# Side-chain swaps in a minibinder against an avian MAGE domain

The target was a MAGE domain-containing protein from Neognathae, and the binder a 65-residue minibinder. Structures and binding changes alike came from predictions of each variant's interface, not from measurements.

Target: MSQRKRSRGSGLTQGDDEDFSVVPTQSPSQVQRNLESRSQEEINRKVTELVQFLLVKDQKKIPIKRVDILKKVIREYKDVYSEIVNRAGRILQQVFGLQMVEIDTKHHIYILTSTLPRVEGENLKQ

Starting design: NNEEEEKEEAKREYVRLVMKPGMKYLGQLSKMYRKEKGKKKKELAKQIKLATRRLAKFIAFILAQ

Modelled complex:
Amino acid sequence: MSQRKRSRGSGLTQGDDEDFSVVPTQSPSQVQRNLESRSQEEINRKVTELVQFLLVKDQKKIPIKRVDILKKVIREYKDVYSEIVNRAGRILQQVFGLQMVEIDTKHHIYILTSTLPRVEGENLKQ
Amino acid sequence: NNEEEEKEEAKREYVRLVMKPGMKYLGQLSKMYRKEKGKKKKELAKQIKLATRRLAKFIAFILAQ
Repeated sequence: MSQRKRSRGSGLTQGDDEDFSVVPTQSPSQVQRNLESRSQEEINRKVTELVQFLLVKDQKKIPIKRVDILKKVIREYKDVYSEIVNRAGRILQQVFGLQMVEIDTKHHIYILTSTLPRVEGENLKQ
Repeated sequence: NNEEEEKEEAKREYVRLVMKPGMKYLGQLSKMYRKEKGKKKKELAKQIKLATRRLAKFIAFILAQ
């Protein structure tokens, strides 16, 4: 159960140079199949929770850690993590004019930055 | 009673959390809309309508908690 984390806790660069094993490694097709097995109401609730979590961090000027998103918001919905984050990102852009930008690729730390409503896809692909 | 007041106060705090950045964005879009013309102006009008509707949905969700 939770002991899976300890096997990679040898302290080497495994966690820094590679994605964390607690982070989804699934393809877009796998995420879509996982979505079909879950209640859309639950997914929408998680998307809303994530938007609120990100707005709190932005208000406090606290950088956002992927680990905290997984632990405090996503929890048991890791198999659809990328979809929840993508939907939250679209809401941030369309409702709040904000985009989620990764400022530390090793530790997967993010901030929210202001954007224009017609920002091209290059700003959205992150 | 105090429990109901605490729940209502928490809801107000969440509404402010969402309302403030939402209204700020709508204000920015409105300012751009007044300065734009042609297809960009129509595009901004659609974005304002969408952002307003979605912000209202977030507020409704918070109030329904």

The binder lay on the target with two helices. On the first, Val18, Pro21 and Tyr25 gathered around target Phe96, while Met32 reached target Leu116 and Pro117. On the second, Arg54 and Leu55 met target Val95, and Phe58 and Phe61 covered target Thr48. Each mutant was compared with its parent, the best design so far.

## 1. Y25L, E43S, F58W, F61M

Tyr25 had hydrogen-bonded to the backbone of target Gln93 and lain across Val95, Phe96 and Gly97. Phe58 had touched target Thr48, Val51, Ile91 and Phe96, Phe61 only Thr48, and Glu43 nothing steadily.

In this mutant, the predicted interaction was weakened. Trp58 and Met61 kept their partners, but Leu25 lost target Gln93 and Val95 while gaining Leu116, and binder Arg54 lost its hydrogen bond to target Gln94. Losing the tyrosine ring may have contributed.

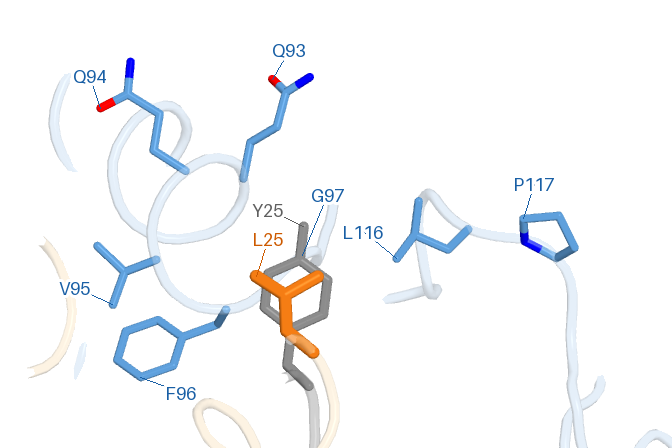
Y25L near target Gln93, Val95 and Phe96, with the old side chain gray, the new one orange and target residues blue. Dashes in these pictures mark polar contacts in a single prediction; the discussion ignores those that don't recur across predictions.

## 2. G22E, L29I, K40F, A51V

Gly22 had grazed target Val95 and Phe96, and Ala51 target Gln94 and Val95. Leu29 and Lys40 had no steady partners.

Against the parent, this mutant was predicted to bind far more weakly. It adopted a different pose, with none of the new residues in steady contact. Larger side chains at 22 or 51 probably crowded a close approach.

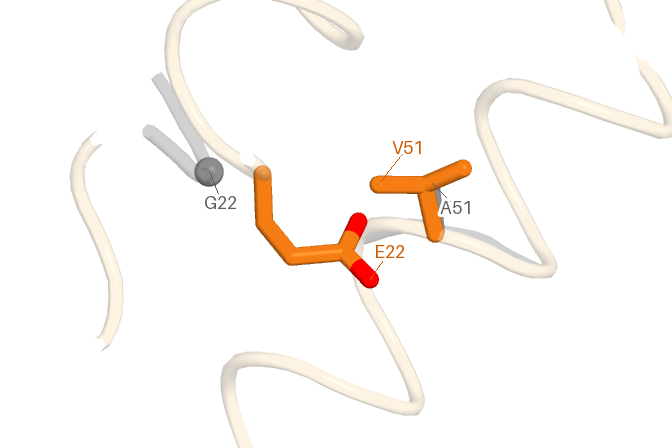
G22E and A51V, with the old binder laid onto the new pose and no target residue near enough to draw.

## 3. M32T, A51V

Met32 had rested on target Leu116 and Pro117, and Ala51 had brushed target Gln94 and Val95.

In silico, affinity declined sharply, and no reliable pose emerged. Threonine's shorter reach or valine's branching could each have been responsible.

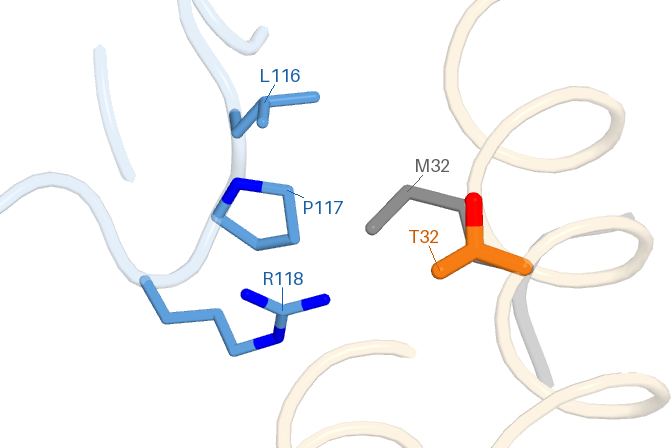
M32T laid onto the earlier pose, near target Leu116, Pro117 and Arg118.

## 4. K40Q, A51L

Lys40 had made no steady contact, while Ala51 had sat just against target Gln94 and Val95.

The pair greatly impaired predicted binding. Leu51 reached target Val95, but the pose shifted and binder Arg54 lost its bond to target Gln94. With Gln40 still away from the interface, excess bulk at 51 seemed the likelier cause.

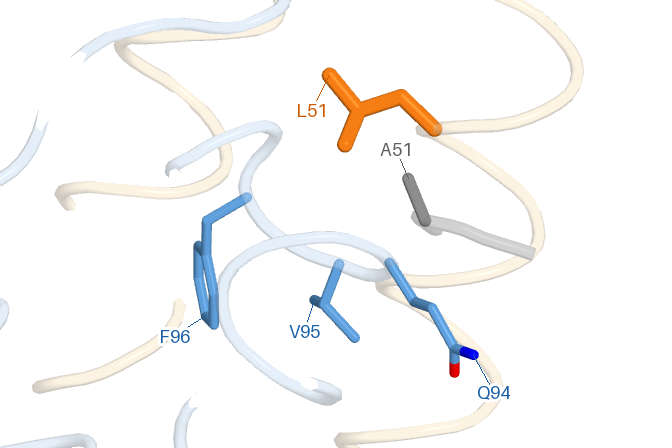
A51L beside target Gln94, Val95 and Phe96.

## 5. Y14Q, Y25V

Tyr14 had skimmed target Gln52, and Tyr25 had spanned target Gln93 and Val95 through Gly97.

Carrying these swaps, the binder formed a weaker modelled interaction. Gln14 still skimmed target Gln52, whereas Val25 touched only target Phe96 and Leu116. Binder Met32 traded target Leu116 for Val119, and the Arg54 hydrogen bond vanished. Valine probably covered too little of the ring's footprint.

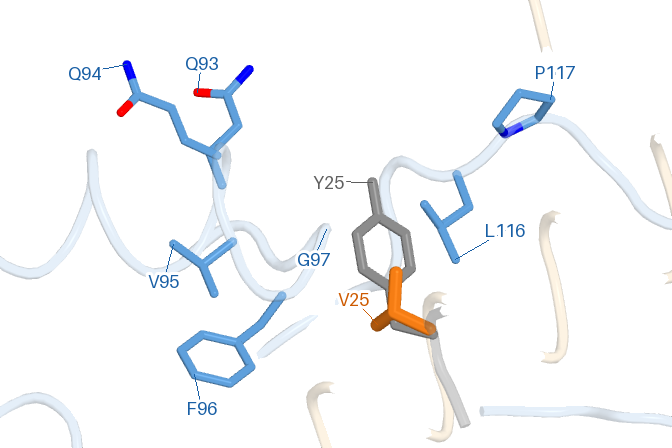
Y25V beside target Val95, Phe96, Gly97 and Leu116.

## 6. L17F, L29A, E43M, F61M

Leu17 had leaned on target Val56 and Phe61 on target Thr48. Leu29 and Glu43 lacked steady contacts.

Under these swaps, the predicted interface became neither stronger nor weaker, and the parent stayed. Phe17 kept target Val56 and added a backbone hydrogen bond to Gln59, while Met61 only grazed target Thr48. Small gains and losses may have cancelled.

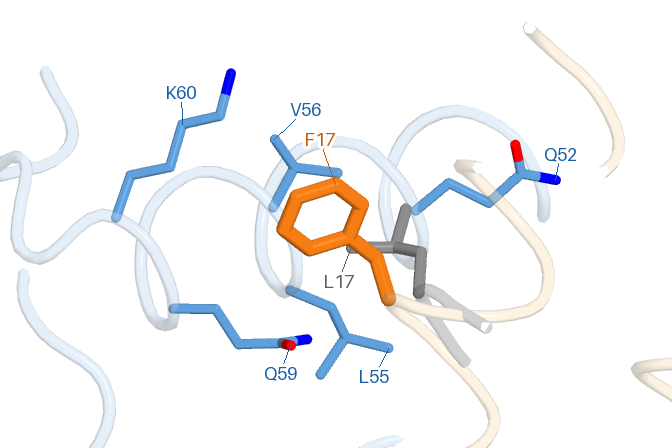
L17F near target Leu55, Val56 and Gln59.

## 7. A10R, A51S

Ala10 had no steady partner, and Ala51 had lightly touched target Gln94 and Val95.

In this mutant, the predicted interaction was strengthened, and it became the parent. Ser51 hydrogen-bonded to the backbone of target Gln94, while Arg10 made no steady contact. A small hydroxyl side chain plausibly suited a gap too tight for valine or leucine, though neither swap was tested alone.

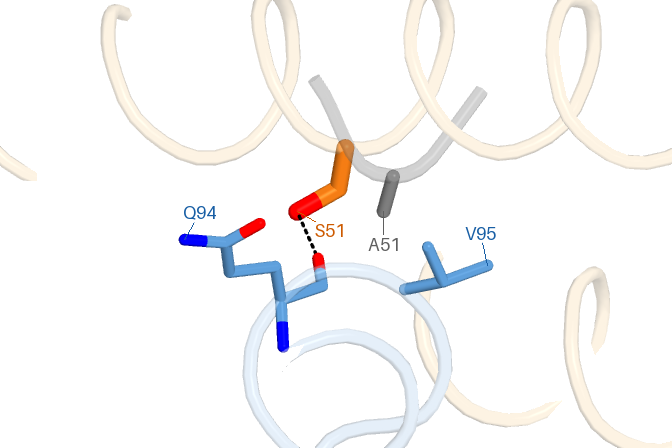
A51S beside target Gln94 and Val95.

## 8. L29A, R54L, L55P, F58Y

In the new parent, Leu29 had grazed target Leu116, Arg54 had lain on target Gln94, and Leu55 on target Val95. Phe58 had filled the patch around target Val51 and Ile91.

This mutant was predicted to bind far more weakly than the parent, and had no dependable pose. Proline may have disrupted the second helix, or the tyrosine hydroxyl may have suited the greasy patch poorly.

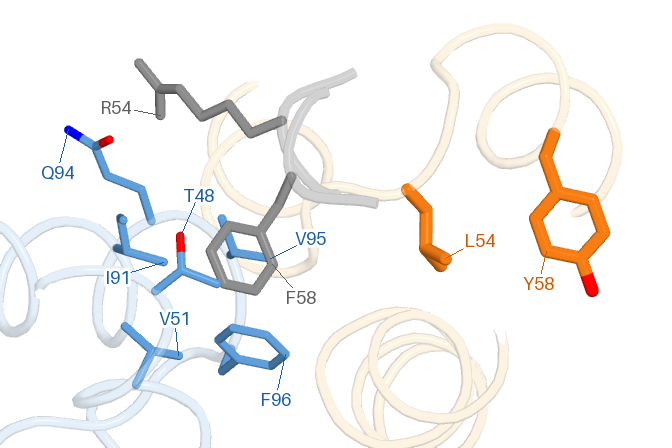
F58Y and R54L laid onto the earlier pose, near target Val51, Ile91, Gln94 and Phe96.

## 9. V18W, G22F, Y25L, M32L

Val18 had touched target Phe96, which Gly22 only grazed. Tyr25 had covered target Val95 through Gly97 plus Leu116, and Met32 target Leu116 and Pro117.

Computed affinity fell steeply. Yet Trp18 spread over target Thr48, Val51, Gln52, Leu55 and Phe96, Phe22 met target Phe96, and Leu32 added target Val119. Leu25 again lost target Val95. The mostly broader contacts did not explain the drop, although crowding around target Phe96 was possible.

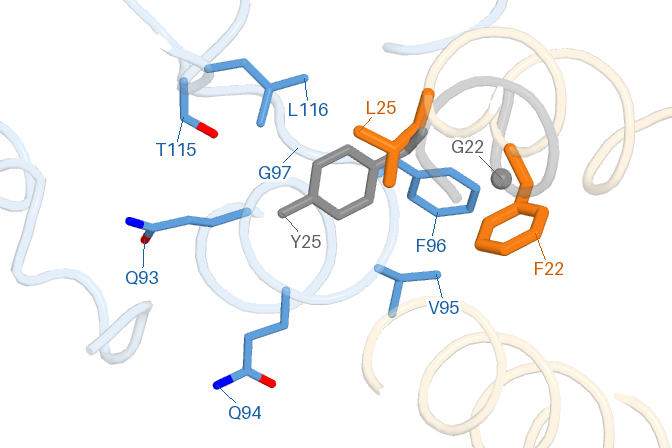
Y25L and G22F near target Val95, Phe96 and Gly97.

## 10. Y25G, M32V

Tyr25 and Met32 had together covered the target from Val95 and Phe96 across to Leu116 and Pro117.

These swaps severely impaired predicted binding, leaving no trustworthy pose. Both removed nonpolar surface, and glycine may also have loosened the first helix.

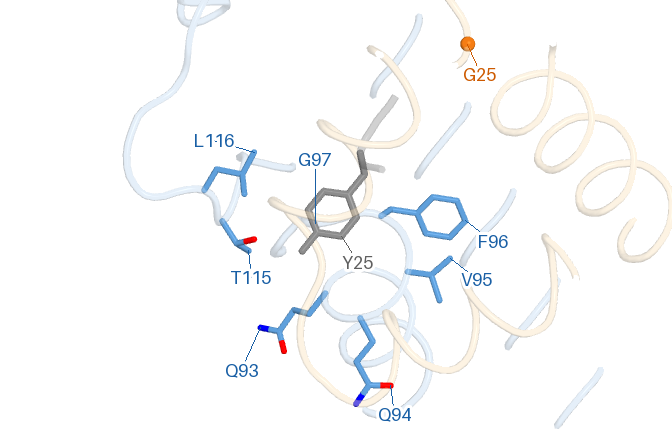
Y25G laid onto the earlier pose, near target Val95, Phe96 and Leu116.

## 11. F58V, F61H

Phe58 had contacted target Thr48, Val51, Ile91 and Phe96, and Phe61 target Asn44 and Thr48.

With these swaps, the modelled interaction was weaker than the parent's. Val58 merely brushed target Ile91, and His61 kept only target Thr48. Valine seemed too short to fill the hydrophobic patch.

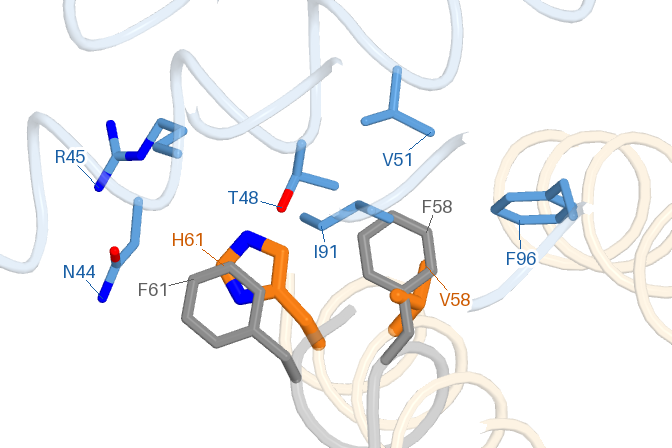
F58V and F61H near target Asn44, Thr48, Val51 and Ile91.

## 12. L55K, F61Y

Leu55 had sat on target Val95, and Phe61 on target Asn44 and Thr48.

The predicted interface became weaker. Lys55 still reached target Val95, but Tyr61 only skimmed target Asn44, Arg45 and Thr48. Binder Phe58 lost target Thr48, while binder Tyr14 gained a hydrogen bond to its backbone. A charge beside valine, or looser packing, may have outweighed that gain.

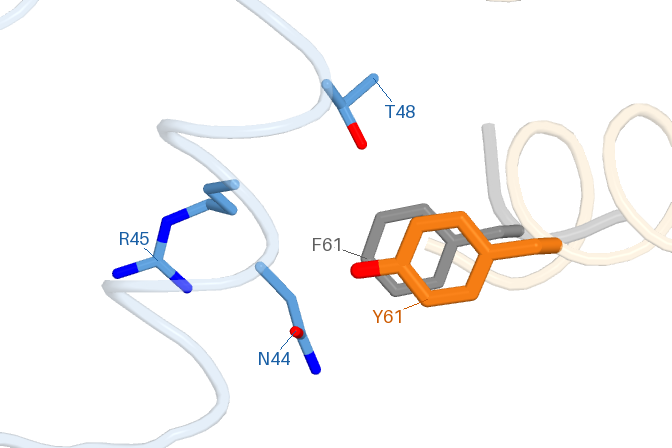
F61Y near target Asn44, Arg45 and Thr48.

## 13. K37G, R54A, A60R, F61M

Arg54 had lain against target Gln94, and Phe61 against target Asn44 and Thr48. Neither Ala60 nor the loop residue Lys37 had steady partners.

The predicted interaction was strengthened, and all four swaps passed into the next parent. Ala54 kept target Gln94 and Met61 kept target Asn44, while Gly37 and Arg60 made no steady contact. These contacts offered no clear reason for the gain, but arginine at 54 was evidently dispensable.

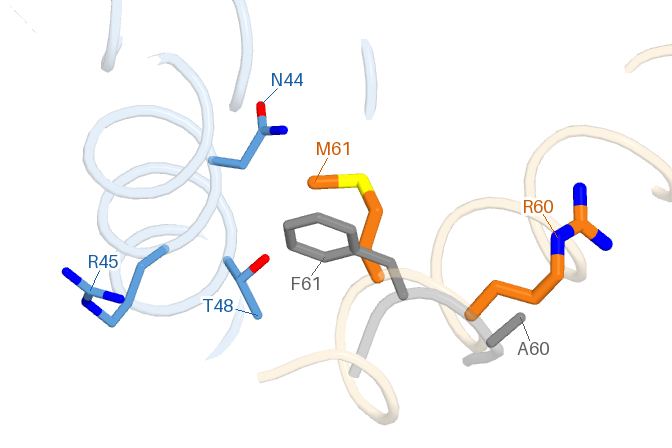
F61M and A60R near target Asn44, Arg45 and Thr48.

## 14. L17Y, K24R, A54V, F58M

Leu17 had touched target Gln52, Leu55 and Val56, Ala54 target Gln94, and Phe58 its usual hydrophobic patch. Lys24 had no steady partner.

Relative to the parent, this mutant was expected to bind more weakly. The pose shifted, with Tyr17 on target Val56 and Gln59, and Val54 on target Ile91 and Val95. Met58 retained only target Val51 and Phe96, suggesting that it replaced the ring incompletely.

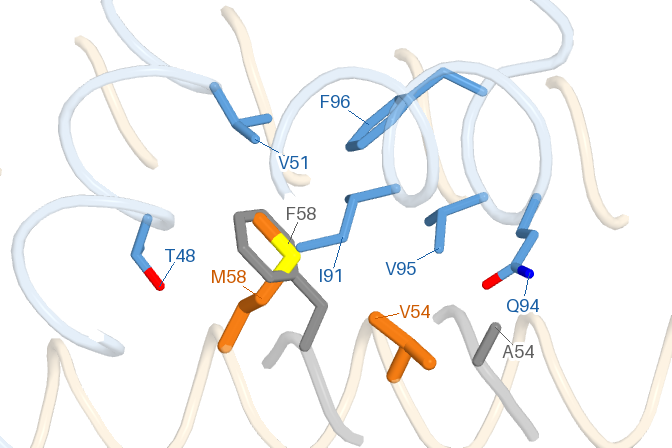
F58M and A54V near target Val51, Ile91, Val95 and Phe96.

## 15. L17H, V18W, Q28W, I62Y

Leu17 had met target Gln52, Leu55 and Val56, Val18 target Phe96, and Gln28 target Leu116. Ile62 had grazed target Thr48 and Gln52.

In silico, affinity dropped far below the parent's. His17 exchanged its packing for a backbone hydrogen bond to target Gln59, Trp28 stayed on target Leu116, and Tyr62 lost contact. Trp18 again spread widely, hinting that its bulk was unhelpful, though it was never isolated.

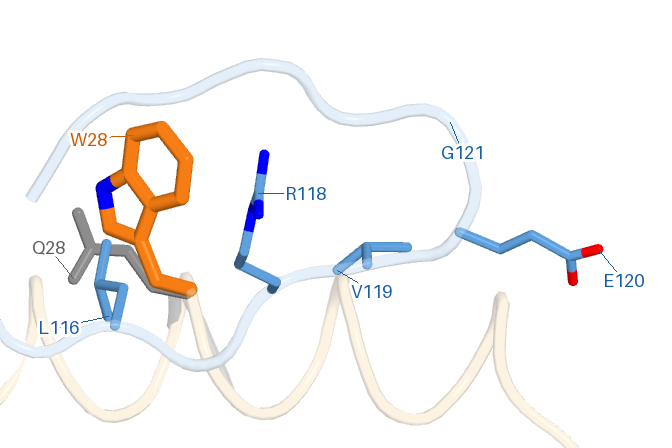
Q28W near target Leu116, Arg118 and Val119.

## 16. Y25F, E36A

Tyr25 had covered target Val95, Phe96, Gly97 and Leu116. Glu36, in the loop, had no steady contact.

The pair left predicted binding about the same and was not kept. Phe25 preserved the tyrosine's contacts, and binder Tyr14 gained hydrogen bonds to the backbone of target Thr48 and Gln52. The ring at 25 apparently mattered more than its hydroxyl.

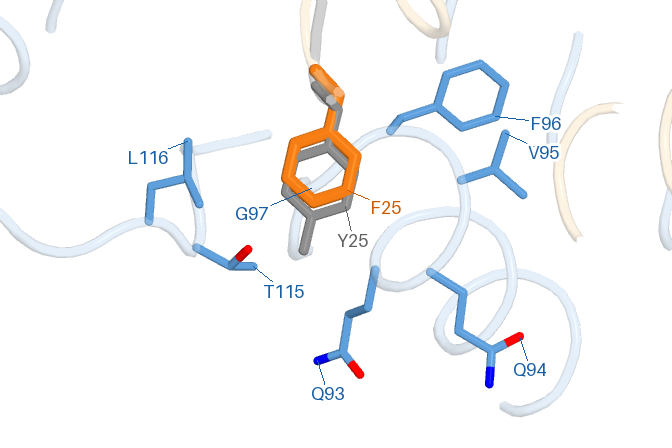
Y25F against target Val95, Phe96, Gly97 and Leu116.

## 17. Y14F, P21R

Tyr14 had rested on target Gln52, and Pro21 on target Phe96.

Carrying both swaps, the binder formed a stronger predicted interaction, and they were kept. Arg21 still lay on target Phe96 and added a salt bridge to target Asp58. Phe14 covered target Thr48 and Gln52, and binder Gln65 bonded to the backbone of target Asn44, although binder Leu17 lost target Gln52 and Val56. The charge pair and the removal of a helical proline were plausible contributors, inseparable here from Y14F.

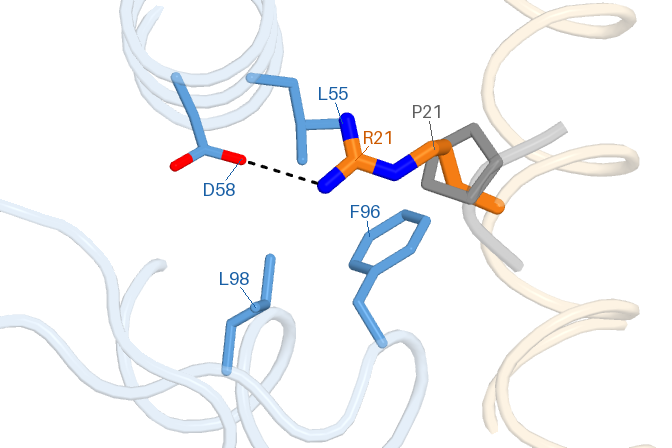
P21R near target Leu55, Asp58 and Phe96.

## What this target wants

The best design came from mutant 17 and carried A10R, Y14F, P21R, K37G, A51S, R54A, A60R and F61M. Its interface was confidently modelled, and its predicted binding was far better than the starting design's.

Final design: NNEEEEKEERKREFVRLVMKRGMKYLGQLSKMYRKEGGKKKKELAKQIKLSTRALAKFIRMILAQ

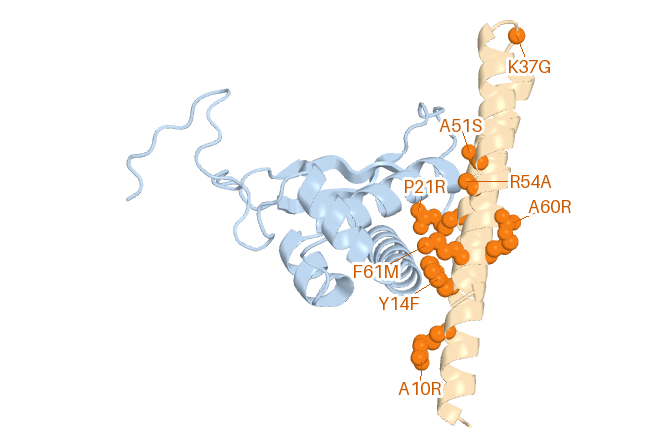
The final complex, with the target pale blue, the binder pale orange and side chains that differ from the start as orange spheres.

The predictions favored a hydrophobic center around target Val95 and Phe96, built from an aromatic ring at binder position 25, phenylalanine at 58, Val18 and Leu55. Binder Met32 extended it to target Leu116 and Pro117, while Phe14 and Met61 covered target Thr48. At the edges, they favored arginine at 21 facing target Asp58, and small residues at 51 and 54 against target Gln94, with Ser51 bonding to its backbone.

Since swaps always came in groups, the cautions are inferences. The predictions argued against bulk at binder positions 18, 22 and 51, losing the ring at 25, replacing Met32 or Phe58, and proline or lysine at 55.